# Side-chain replacements in an antibody Fv modelled against a nuclear transport factor 2 family protein

## The sequences and the site

The target was a nuclear transport factor 2 family protein from Acidimicrobiia, possibly a single domain of it: MGETIMEHPHVAILRTVVNAFRERDWDTVYQYWTDDLVIHYDGASPVAGSYRGRDEIMTMMNKIDDLTDGTFQVEIHDILGNDEHGIILYHEHAVRNGRRFDWNQIGIYHFRDGKFSEVWLHPTNQAEFDEFMSEPKEAHQ

The starting binder was an antibody Fv: VH: QVQLKESGPGLVAPSQSLSITCTVSGFSHFFVSDNWIRQPPGKGLEWLGMIRSSGSAYYNSALKSRLSITKDNSKSQVFLKMNSLQTDDTARYYCARTFHIFDPRVLEDYWGQGTLVTVSA VL: DIQMTQTTSSLSASLGDRVTISCRASHDVDYYLNWYQQKPDGTLKLLIYYADNLHSGVPSRFSGSGSGTDYSLTISNLEQEDVATYFCQQRVTEPRTFGGGTKLEIK

A model of the two together, with the target as the first chain:
């Protein structure tokens, strides 16, 4: 009988939420958020700061989309986790003012009762990410 | 599932303003852009502008001074206003909603059937 | 603004043929390139997005390719229902400009 390898429950939850996000299944996404979830976006970019609860977090995500003209792309490289933490390793890019910039990002997840309670998002090349995201949008519409 | 329908005036006199409403059903208002496109008879498609979930609006630079795009999410409606109409603004006007979510393999795009607007004296 | 050029404005082919429609951008669009089909009744739908991804429900005889400024839509095994005008659109920046269109007819 073949051995079934079970991933850590927190890894399974992260994978479930990622897939639900891709499918626009917001009910499932929010099921895994605590009511007081805080997401910290590190650095000095226009999206840097701490966002508490659904409305602030979704506003931050839509701001990223607006700043990047709908070109912000996220690829998940790996999902790791244990009893206390989840880690998502991302590769991301966007195009702003006709220029593409690629970076890696680390997402660190705390859990409470199987839900995200606090998240830290850290671009690994922070200074360049901050500069890229802070460039004024050119006015040629 | 997802449906878009344009509602507009049909016939408009020159120098007047155009107002078109796009009603969107069966779709979330997160991570969307609502686009307006027109097609004059026998010609190609011209992108007029869009409004994102954030509320930011963007316009075709050649038409920007005459355009306004707004929305009311509580009514699931997107509005196009175009001022100072001329006969060459006669076209079929479409609304289209694009869902895009941080993954190049995930995009959905839905169009209304379009509404004909004739600018004539 | 990024100009999108489809140099072939109309194309005539036979059932079963393989046809390729070209689209050139004035600037690099980094795969943010969509292909749309407009049927004779005016109905528009997305065929290909992000240069080479098939939209839901699109037959596999449609494919996209390209990079940088040069992109193509290929229809293999042409069918009568493929009679339409095909538009490319860049989505890398605003305004989200369209190509001029290529009208495909069956001989």
């Amino acid at each position: 009988m073949g051995e079934t390898i079970m991933e850590h429950p927190h890894v399974a939850i992260l994978r479930t939420v990622v897939n639900a996000f891709r499918e626009r299944d917001w009910d499932t996404v929010y099921q895994y958020w605590t009511d007081d979830l805080v997401i910290h976006y590190d650095g000095a970019s226009p999206v840097a700061g701490s966002y508490r609860g659904r409305d602030e977090i979704m506003t931050m995500m839509n701001k990223i989309d607006d700043l990047t003209d709908g070109t912000f792309q996220v690829e998940i490289h790996d999902i790791l986790g244990n009893d206390e933490h989840g880690i998502i390793l991302y590769h991301e890019h966007a195009v702003r003012n006709g220029r593409r910039f690629d970076w890696n990002q680390i997402g660190i997840y705390h859990f409470r009762d199987g839900k995200f309670s606090e998240v830290w998002l850290h671009p690994t090349n922070q200074a360049e990410f901050d500069e890229f995201m802070s460039e004024p949008k050119e006015a040629h519409q | 599932q997802v449906q878009l329908k344009e509602s507009g005036p049909g016939l408009v006199a020159p120098s007047q303003s155009l107002s078109i409403t796009c009603t969107v059903s069966g779709f979330s208002h997160f991570f969307v852009s609502d686009n307006w496109i027109r097609q004059p008879p026998g010609k190609g498609l011209e992108w007029l502008g869009m409004i994102r979930s954030s509320g930011s609006a963007y316009y075709n630079s050649a038409l920007k001074s005459r355009l306004s795009i707004t929305k009311d999410n509580s009514k699931s409606q997107v509005f196009l206003k175009m001022n100072s109409l001329q006969t060459d603004d006669t076209a079929r006007y479409y609304c289209a909603r694009t869902f895009h979510i941080f993954d190049p393999r995930v995009l959905e795009d839905y169009w209304g059937q379009g509404t004909l607007v004739t600018v004539s004296a | 603004d990024i100009q999108m050029t489809q140099t072939t404005s109309s194309l005539s082919a036979s059932l079963g043929d393989r046809v390729t429609i070209s689209c050139r951008a004035s600037h690099d669009v980094d795969y943010y390139l969509n292909w749309y089909q407009q049927k004779p009744d005016g109905t528009l739908k997305l065929l290909i997005y992000y240069a080479d991804n098939l939209h839901s429900g699109v037959p596999s005889r449609f494919s996209g390719s390209g990079s940088g400024t040069d992109y193509s839509l290929t229809i293999s095994n042409l069918e009568q229902e493929d009679v339409a005008t095909y538009f490319c659109q860049q989505r890398v920046t605003e305004p989200r400009t369209f190509g001029g269109g290529t009208k495909l007819e069956i001989k």

Numbering is sequential along each chain. Heavy- and light-chain residues carry the prefixes H: and L:, and unprefixed residues belong to the target. All structures and binding outcomes described here came from computation, with no experimental measurement behind them.

In the starting model, the heavy chain covered a hydrophobic patch that included Phe21, Trp26, Met58, Met61, Phe72 and Val74. Arg22 and Arg24 bordered it on one side, and the acidic Asp65, Asp66 and Asp69 on another. The light chain reached Asp69, Thr71 and the strand residues Gln73, His93, Val95 and Arg100. Each design was compared with the parent sequence, meaning the best obtained up to that point.

## L:E94S

Replacing L:Glu94 with serine in CDR-L3 gave a design that was predicted to bind better, and it became the parent sequence. The glutamate had rested against Asp69, bringing like charges together. Serine instead hydrogen-bonded to Asp69 through both side chain and backbone, while H:Arg52 and L:Arg96 gained salt bridges to the same aspartate. Removing the repulsion probably allowed these arginines to engage it.

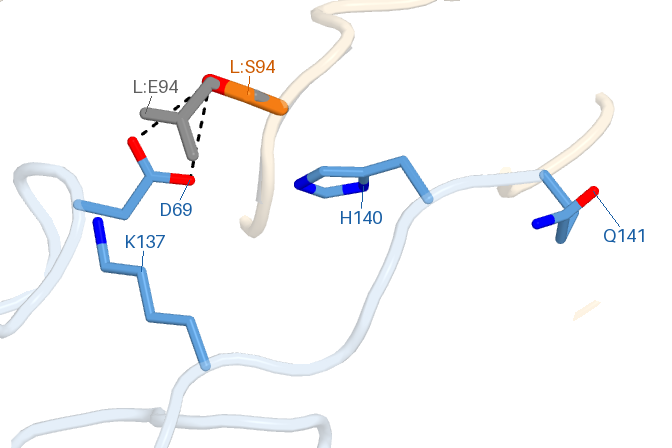
L:E94S beside Asp69 and Lys137, with the old side chain in gray, the new one in orange and target residues in blue. Dashes in these pictures mark polar contacts in a single prediction; the description keeps to bonds found in a majority of the models.

## L:R96G

The CDR-L3 replacement L:R96G was predicted to bind worse and was discarded. Arginine had formed a salt bridge with Asp69 and a hydrogen bond to its backbone, whereas glycine made no lasting contact. New heavy-chain contacts with Asn62 and Asp66 apparently did not make up for the lost charge pairing.

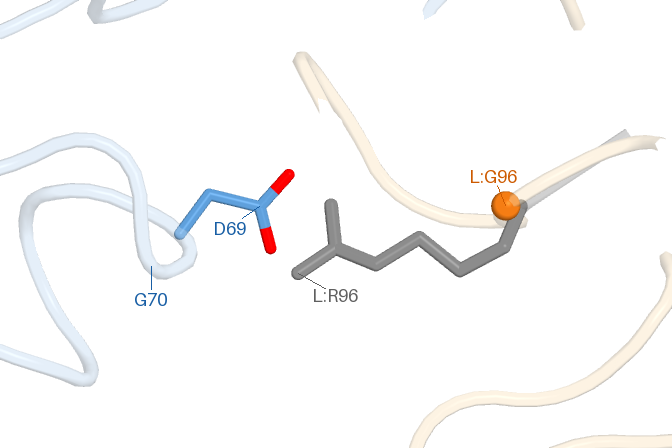
L:R96G with Asp69 and Gly70.

## H:S28D

With H:S28D in CDR-H1, the Fv was predicted to bind far better, and this design became the parent sequence. Serine had only grazed Trp26, and aspartate had no persistent target contact, so direct interactions did not explain the gain. Elsewhere, the backbones of H:Phe30 and H:His100 acquired hydrogen bonds to Arg24 and H:Phe31 met Asp65, although H:Glu108 lost its salt bridge to Arg24. The aspartate may have favored a different seating of the loops near this basic residue.

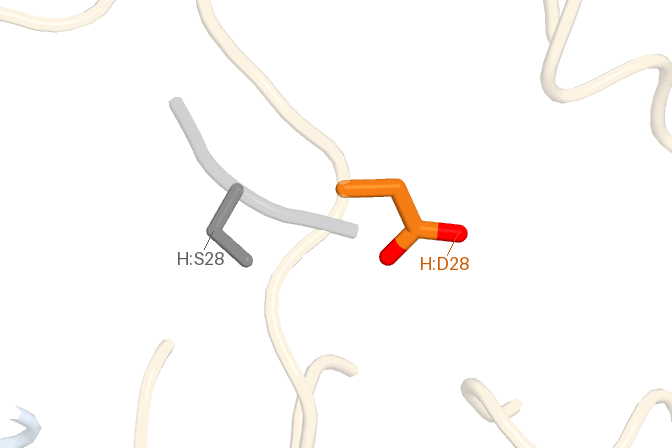
H:S28D, with the old binder laid onto the new pose and no target residue near enough to be drawn.

## H:S53N

The design carrying H:S53N in CDR-H2 was predicted to bind worse, leaving the parent sequence unchanged. Both serine and asparagine made only marginal contact with Asn62, so the larger amide brought no new hydrogen bond. L:Tyr32 and L:Tyr50 gained contact with Gln73, and the contacts offered no clear reason for the decline.

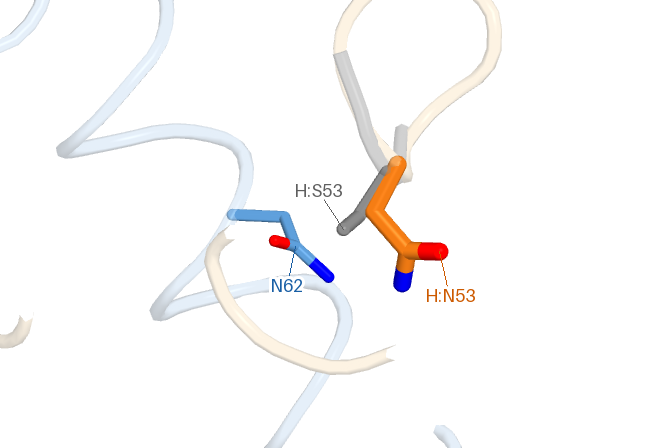
H:S53N next to Asn62.

## H:F102I/H:D103Y

Together, the CDR-H3 replacements H:F102I/H:D103Y were predicted to bind worse and were not retained. H:Phe102 had lain against Phe21, Met61, Ile64, Asp65, Phe72 and Val74. Isoleucine kept the backbone hydrogen bond with Val74, but its side chain reached only Phe72 and Val74. At position 103, tyrosine exchanged a salt bridge with Arg22 for nonpolar contacts with Val18, Phe21 and Ile76. Either the reduced coverage at 102 or the lost charge pair could have been responsible.

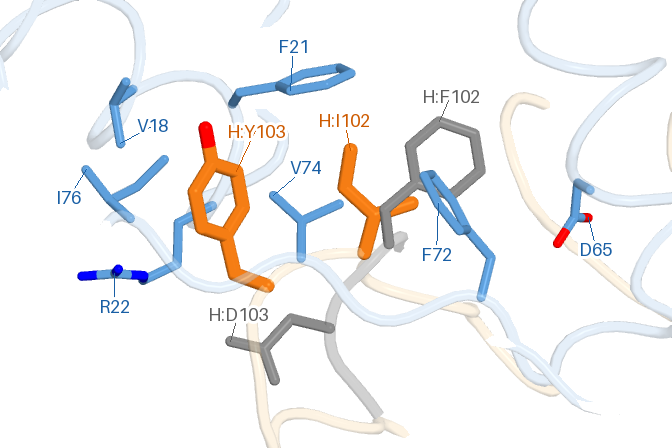
H:F102I/H:D103Y among Val18, Phe21, Arg22, Asp65, Phe72, Val74 and Ile76.

## H:Y58I/H:D103S

Combining H:Y58I in CDR-H2 with H:D103S in CDR-H3 produced a design predicted to bind far worse, which was set aside. Isoleucine could not reproduce the tyrosine's hydrogen bond to Lys137, and serine gave up the salt bridge to Arg22. H:Arg52 also lost its salt bridge with Asp65 and came near the like-charged Lys137. The electrostatic fit thus seemed poorer on both sides of the site, although the replacements could not be judged separately.

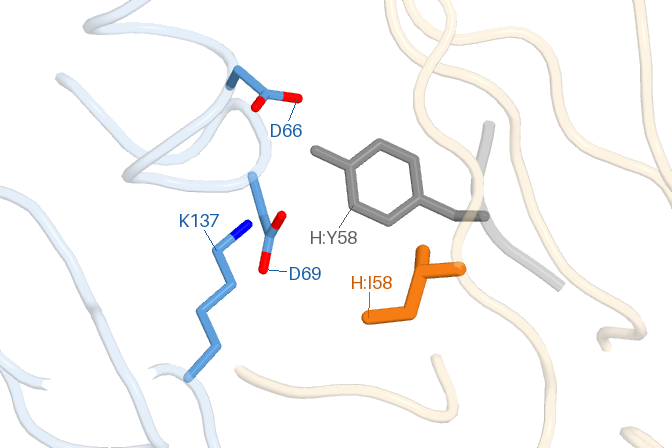
H:Y58I with Asp66, Asp69 and Lys137.

## L:V92D

L:V92D, in CDR-L3, was also predicted to bind far worse and was dropped. Valine had made a hydrophobic contact with Val95, whereas aspartate merely brushed Asp69. Hydrogen bonds from L:Tyr32 to Thr71 and from the L:Ser94 backbone to Asp69 disappeared, as did the H:Arg52 salt bridge to Asp65. A carboxylate probably suited neither the nonpolar valine nor the acidic loop nearby.

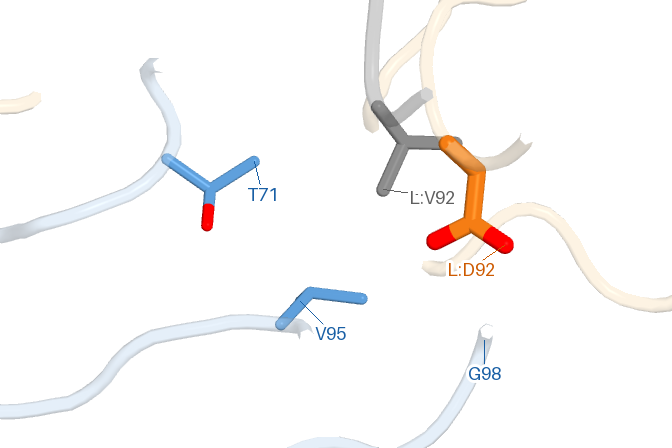
L:V92D near Thr71, Val95 and Gly98.

## L:D30E

Predicted binding was essentially unchanged by L:D30E in CDR-L1, so the parent sequence stood. Glutamate preserved the salt bridge with Arg100, and its longer chain added contact with Val95 and Arg100. Either acid appeared able to serve the flexible arginine.

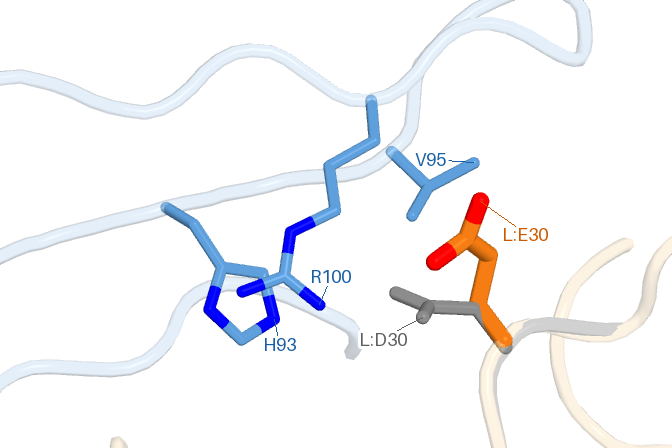
L:D30E with His93, Val95 and Arg100.

## L:S94A

The L:S94A design was predicted to bind about as well as the parent sequence and was not adopted. Alanine lost the serine's hydrogen bonds and retained only a faint contact with Asp69. This suggested that the earlier gain at this CDR-L3 position owed more to removing glutamate than to adding a hydroxyl.

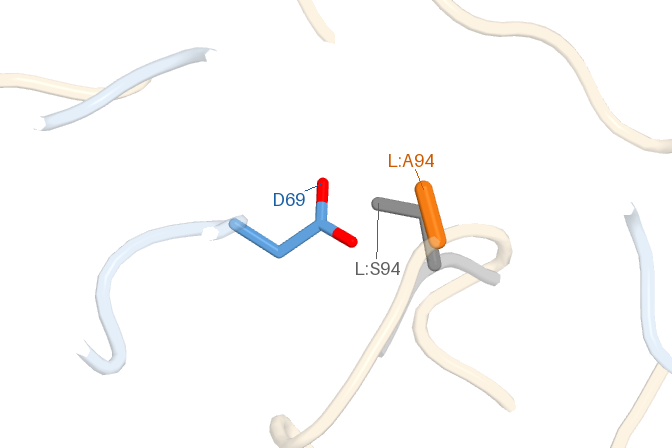
L:S94A beside Asp69.

## L:Y32S

After L:Y32S in CDR-L1, the Fv was predicted to bind far worse, and tyrosine was kept. The ring had rested on Thr71, with hydrogen bonds to the Thr71 backbone and to His93. Serine made no stable contact, and the neighboring salt bridge between L:Asp30 and Arg100 was lost too. In this parent sequence, the tyrosine seemed to steady the light chain against the strands.

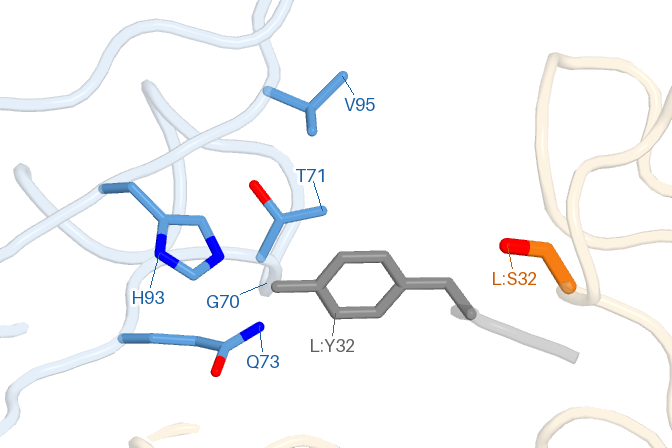
L:Y32S facing Gly70, Thr71, Gln73, His93 and Val95.

## H:F99W/L:R96F

Pairing H:F99W in CDR-H3 with L:R96F in CDR-L3 gave a design that was predicted to bind worse and was not carried forward. Tryptophan lay against Arg24 as phenylalanine had. At L:96, phenylalanine lost the arginine's salt bridge and hydrogen bond to Asp69, and H:Arg52 lost its own salt bridge there. The result agreed with L:R96G in suggesting that Asp69 favored a positive partner, though the tryptophan may have contributed.

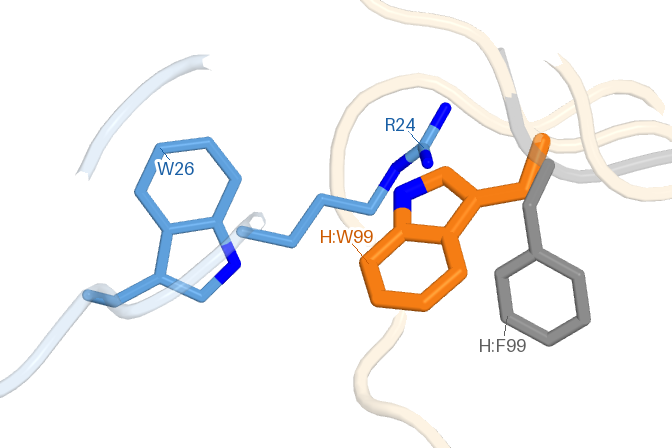
H:F99W with Arg24 and Trp26.

## H:Y58Q

H:Y58Q made little difference to predicted binding, and the parent sequence was retained. In place of the hydrogen bond to Lys137, glutamine made only glancing contacts with Lys137 and Asp69. The H:Arg52 salt bridge to Asp65 was also lost without evident cost. The large decline with H:Y58I/H:D103S therefore more likely arose from isoleucine itself, from the loss of H:Asp103, or from both.

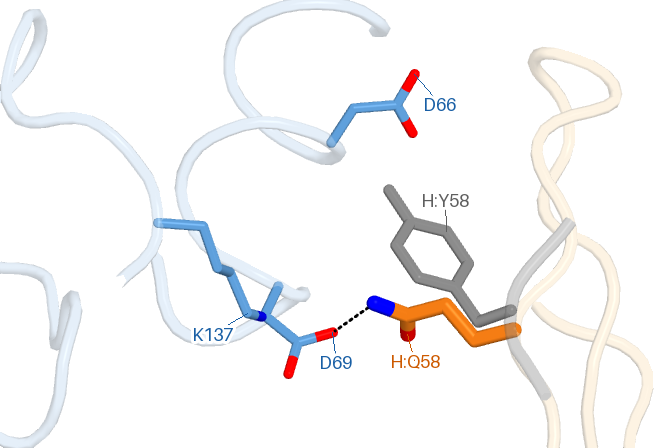
H:Y58Q near Asp66, Asp69 and Lys137.

## H:S53H/L:Y32N

The combination of H:S53H in CDR-H2 and L:Y32N in CDR-L1 was predicted to bind far worse and was rejected. Histidine, like serine, scarcely reached Asn62. Asparagine kept only a trace of contact with Thr71 and none of the tyrosine's hydrogen bonds, while the heavy-chain backbone bonds to Arg24 also vanished. Both positions had fared poorly when altered alone in this parent sequence, so either could have contributed.

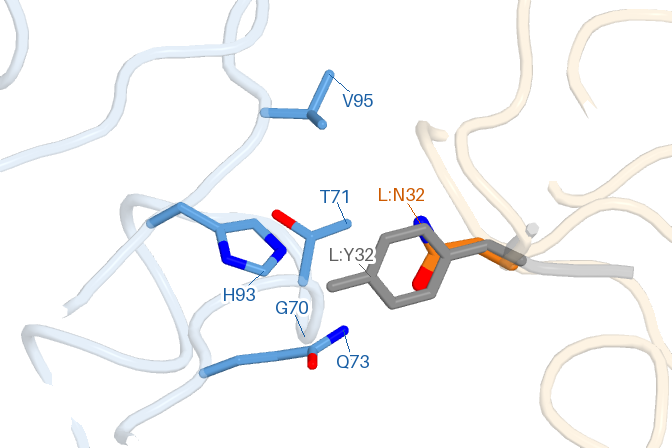
L:Y32N with Gly70, Thr71, Gln73, His93 and Val95.

## H:F31L/H:V106N

With H:F31L in CDR-H1 and H:V106N in CDR-H3, the design was predicted to bind better and became the parent sequence. Leucine kept the phenylalanine's contacts with Phe21, Met61 and Asp65, exchanged Trp26 for Asn62, and added a backbone hydrogen bond to Arg24. H:Val106 had hardly met Arg22, whereas asparagine hydrogen-bonded to the backbone of Gly70 and Phe72, a role well suited to an amide. H:Ile101 and H:Phe102 lost some hydrophobic contacts, suggesting that CDR-H3 had resettled. Neither replacement was tested alone, so the gain belonged to the pair.

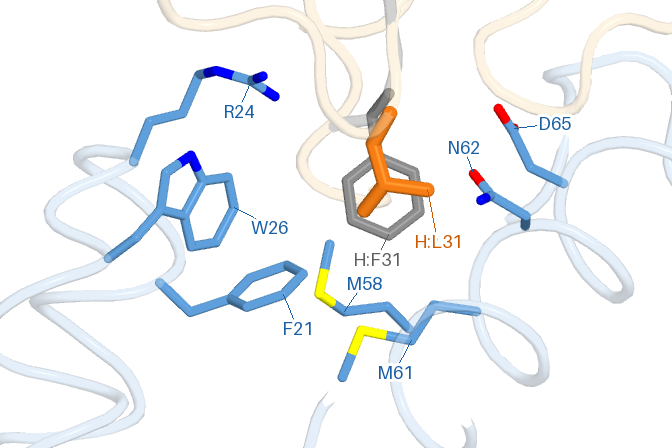
H:F31L among Phe21, Arg24, Trp26, Met58, Met61, Asn62 and Asp65.

## H:A57K/L:Y32N

The design combining H:A57K in CDR-H2 with L:Y32N in CDR-L1 was predicted to bind about the same, and the parent sequence stayed. Neither alanine nor lysine at H:57 engaged the target. Asparagine lost the tyrosine's hydrogen bonds to Thr71, Gln73 and His93 and only skimmed Thr71 and Val95, while H:Asp28 gained contact with Trp26 and L:Asp30 with Val95. The new H:Asn106 bonds to the loop around Thr71 may have made the tyrosine less necessary, but an effect of the lysine could not be excluded.

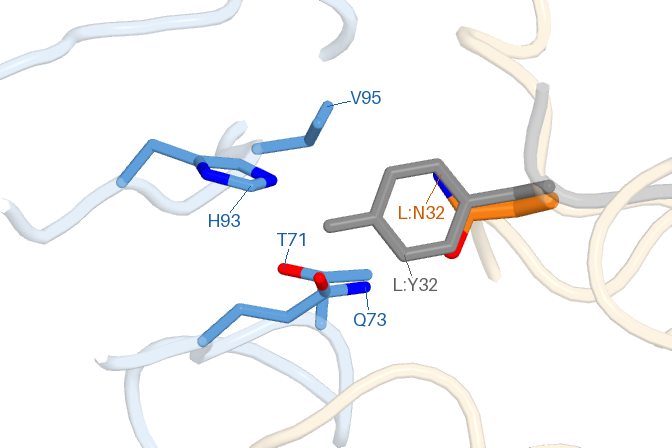
L:Y32N opposite Thr71, Gln73, His93 and Val95.

## H:Y58F

No appreciable change in predicted binding followed H:Y58F, which was not adopted. Without the hydroxyl, the ring lost its hydrogen bond to Lys137 and had only slight contact with Gln141. As with glutamine, this suggested that the bond contributed little.

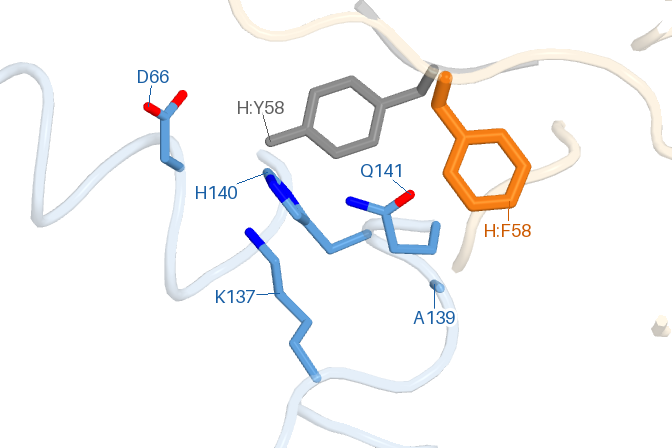
H:Y58F with Asp66, Lys137, Ala139, His140 and Gln141.

## The resulting design

The best design overall carried L:E94S and H:S28D/H:F31L/H:V106N: VH: QVQLKESGPGLVAPSQSLSITCTVSGFDHFLVSDNWIRQPPGKGLEWLGMIRSSGSAYYNSALKSRLSITKDNSKSQVFLKMNSLQTDDTARYYCARTFHIFDPRNLEDYWGQGTLVTVSA VL: DIQMTQTTSSLSASLGDRVTISCRASHDVDYYLNWYQQKPDGTLKLLIYYADNLHSGVPSRFSGSGSGTDYSLTISNLEQEDVATYFCQQRVTSPRTFGGGTKLEIK

It was predicted to bind far better than the starting Fv, and its interface was modelled with confidence. In this model, H:Asp28 formed a salt bridge with Arg24 and a hydrogen bond to Trp26, contacts that had been absent when it was introduced.

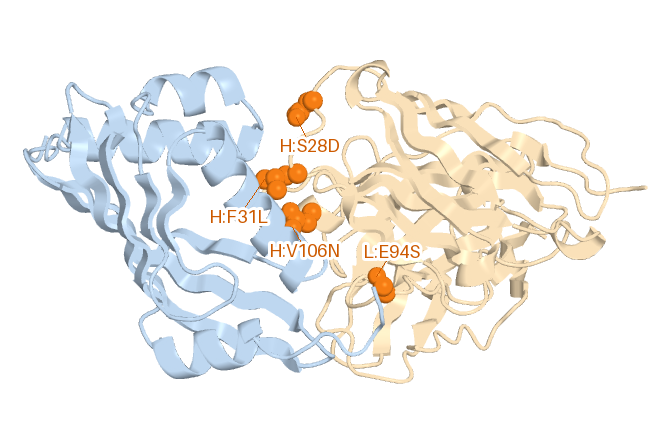
The final complex, with the target in pale blue, the binder in pale orange and side chains differing from the start as orange spheres.

## What the predictions favored at this site

The modelled interface rested on hydrophobic side chains at H:30, H:31 and H:102 covering the patch around Phe21, Met61 and Phe72, with a backbone hydrogen bond from H:102 to Val74. Around this core, the predictions favored complementary charge. Arginines at H:52 and L:96 faced the acidic cluster, beside a small neutral residue at L:94. Aspartate was favored at H:28, near Arg24, and either acid at L:30 served Arg100. Valine at L:92 suited Val95, and asparagine at H:106, introduced with leucine at H:31, bonded to the target backbone.

The predictions argued against acids at L:92 or L:94, removal of L:Arg96, and larger residues at H:53. Both designs that replaced H:Asp103 fared worse, but each carried another replacement and the final model showed no salt bridge there, so its role remained uncertain. H:58 tolerated glutamine or phenylalanine. Tyrosine remained the safer choice at L:32, since its loss was tolerated only in a design that also carried H:Leu31, H:Asn106 and H:Lys57.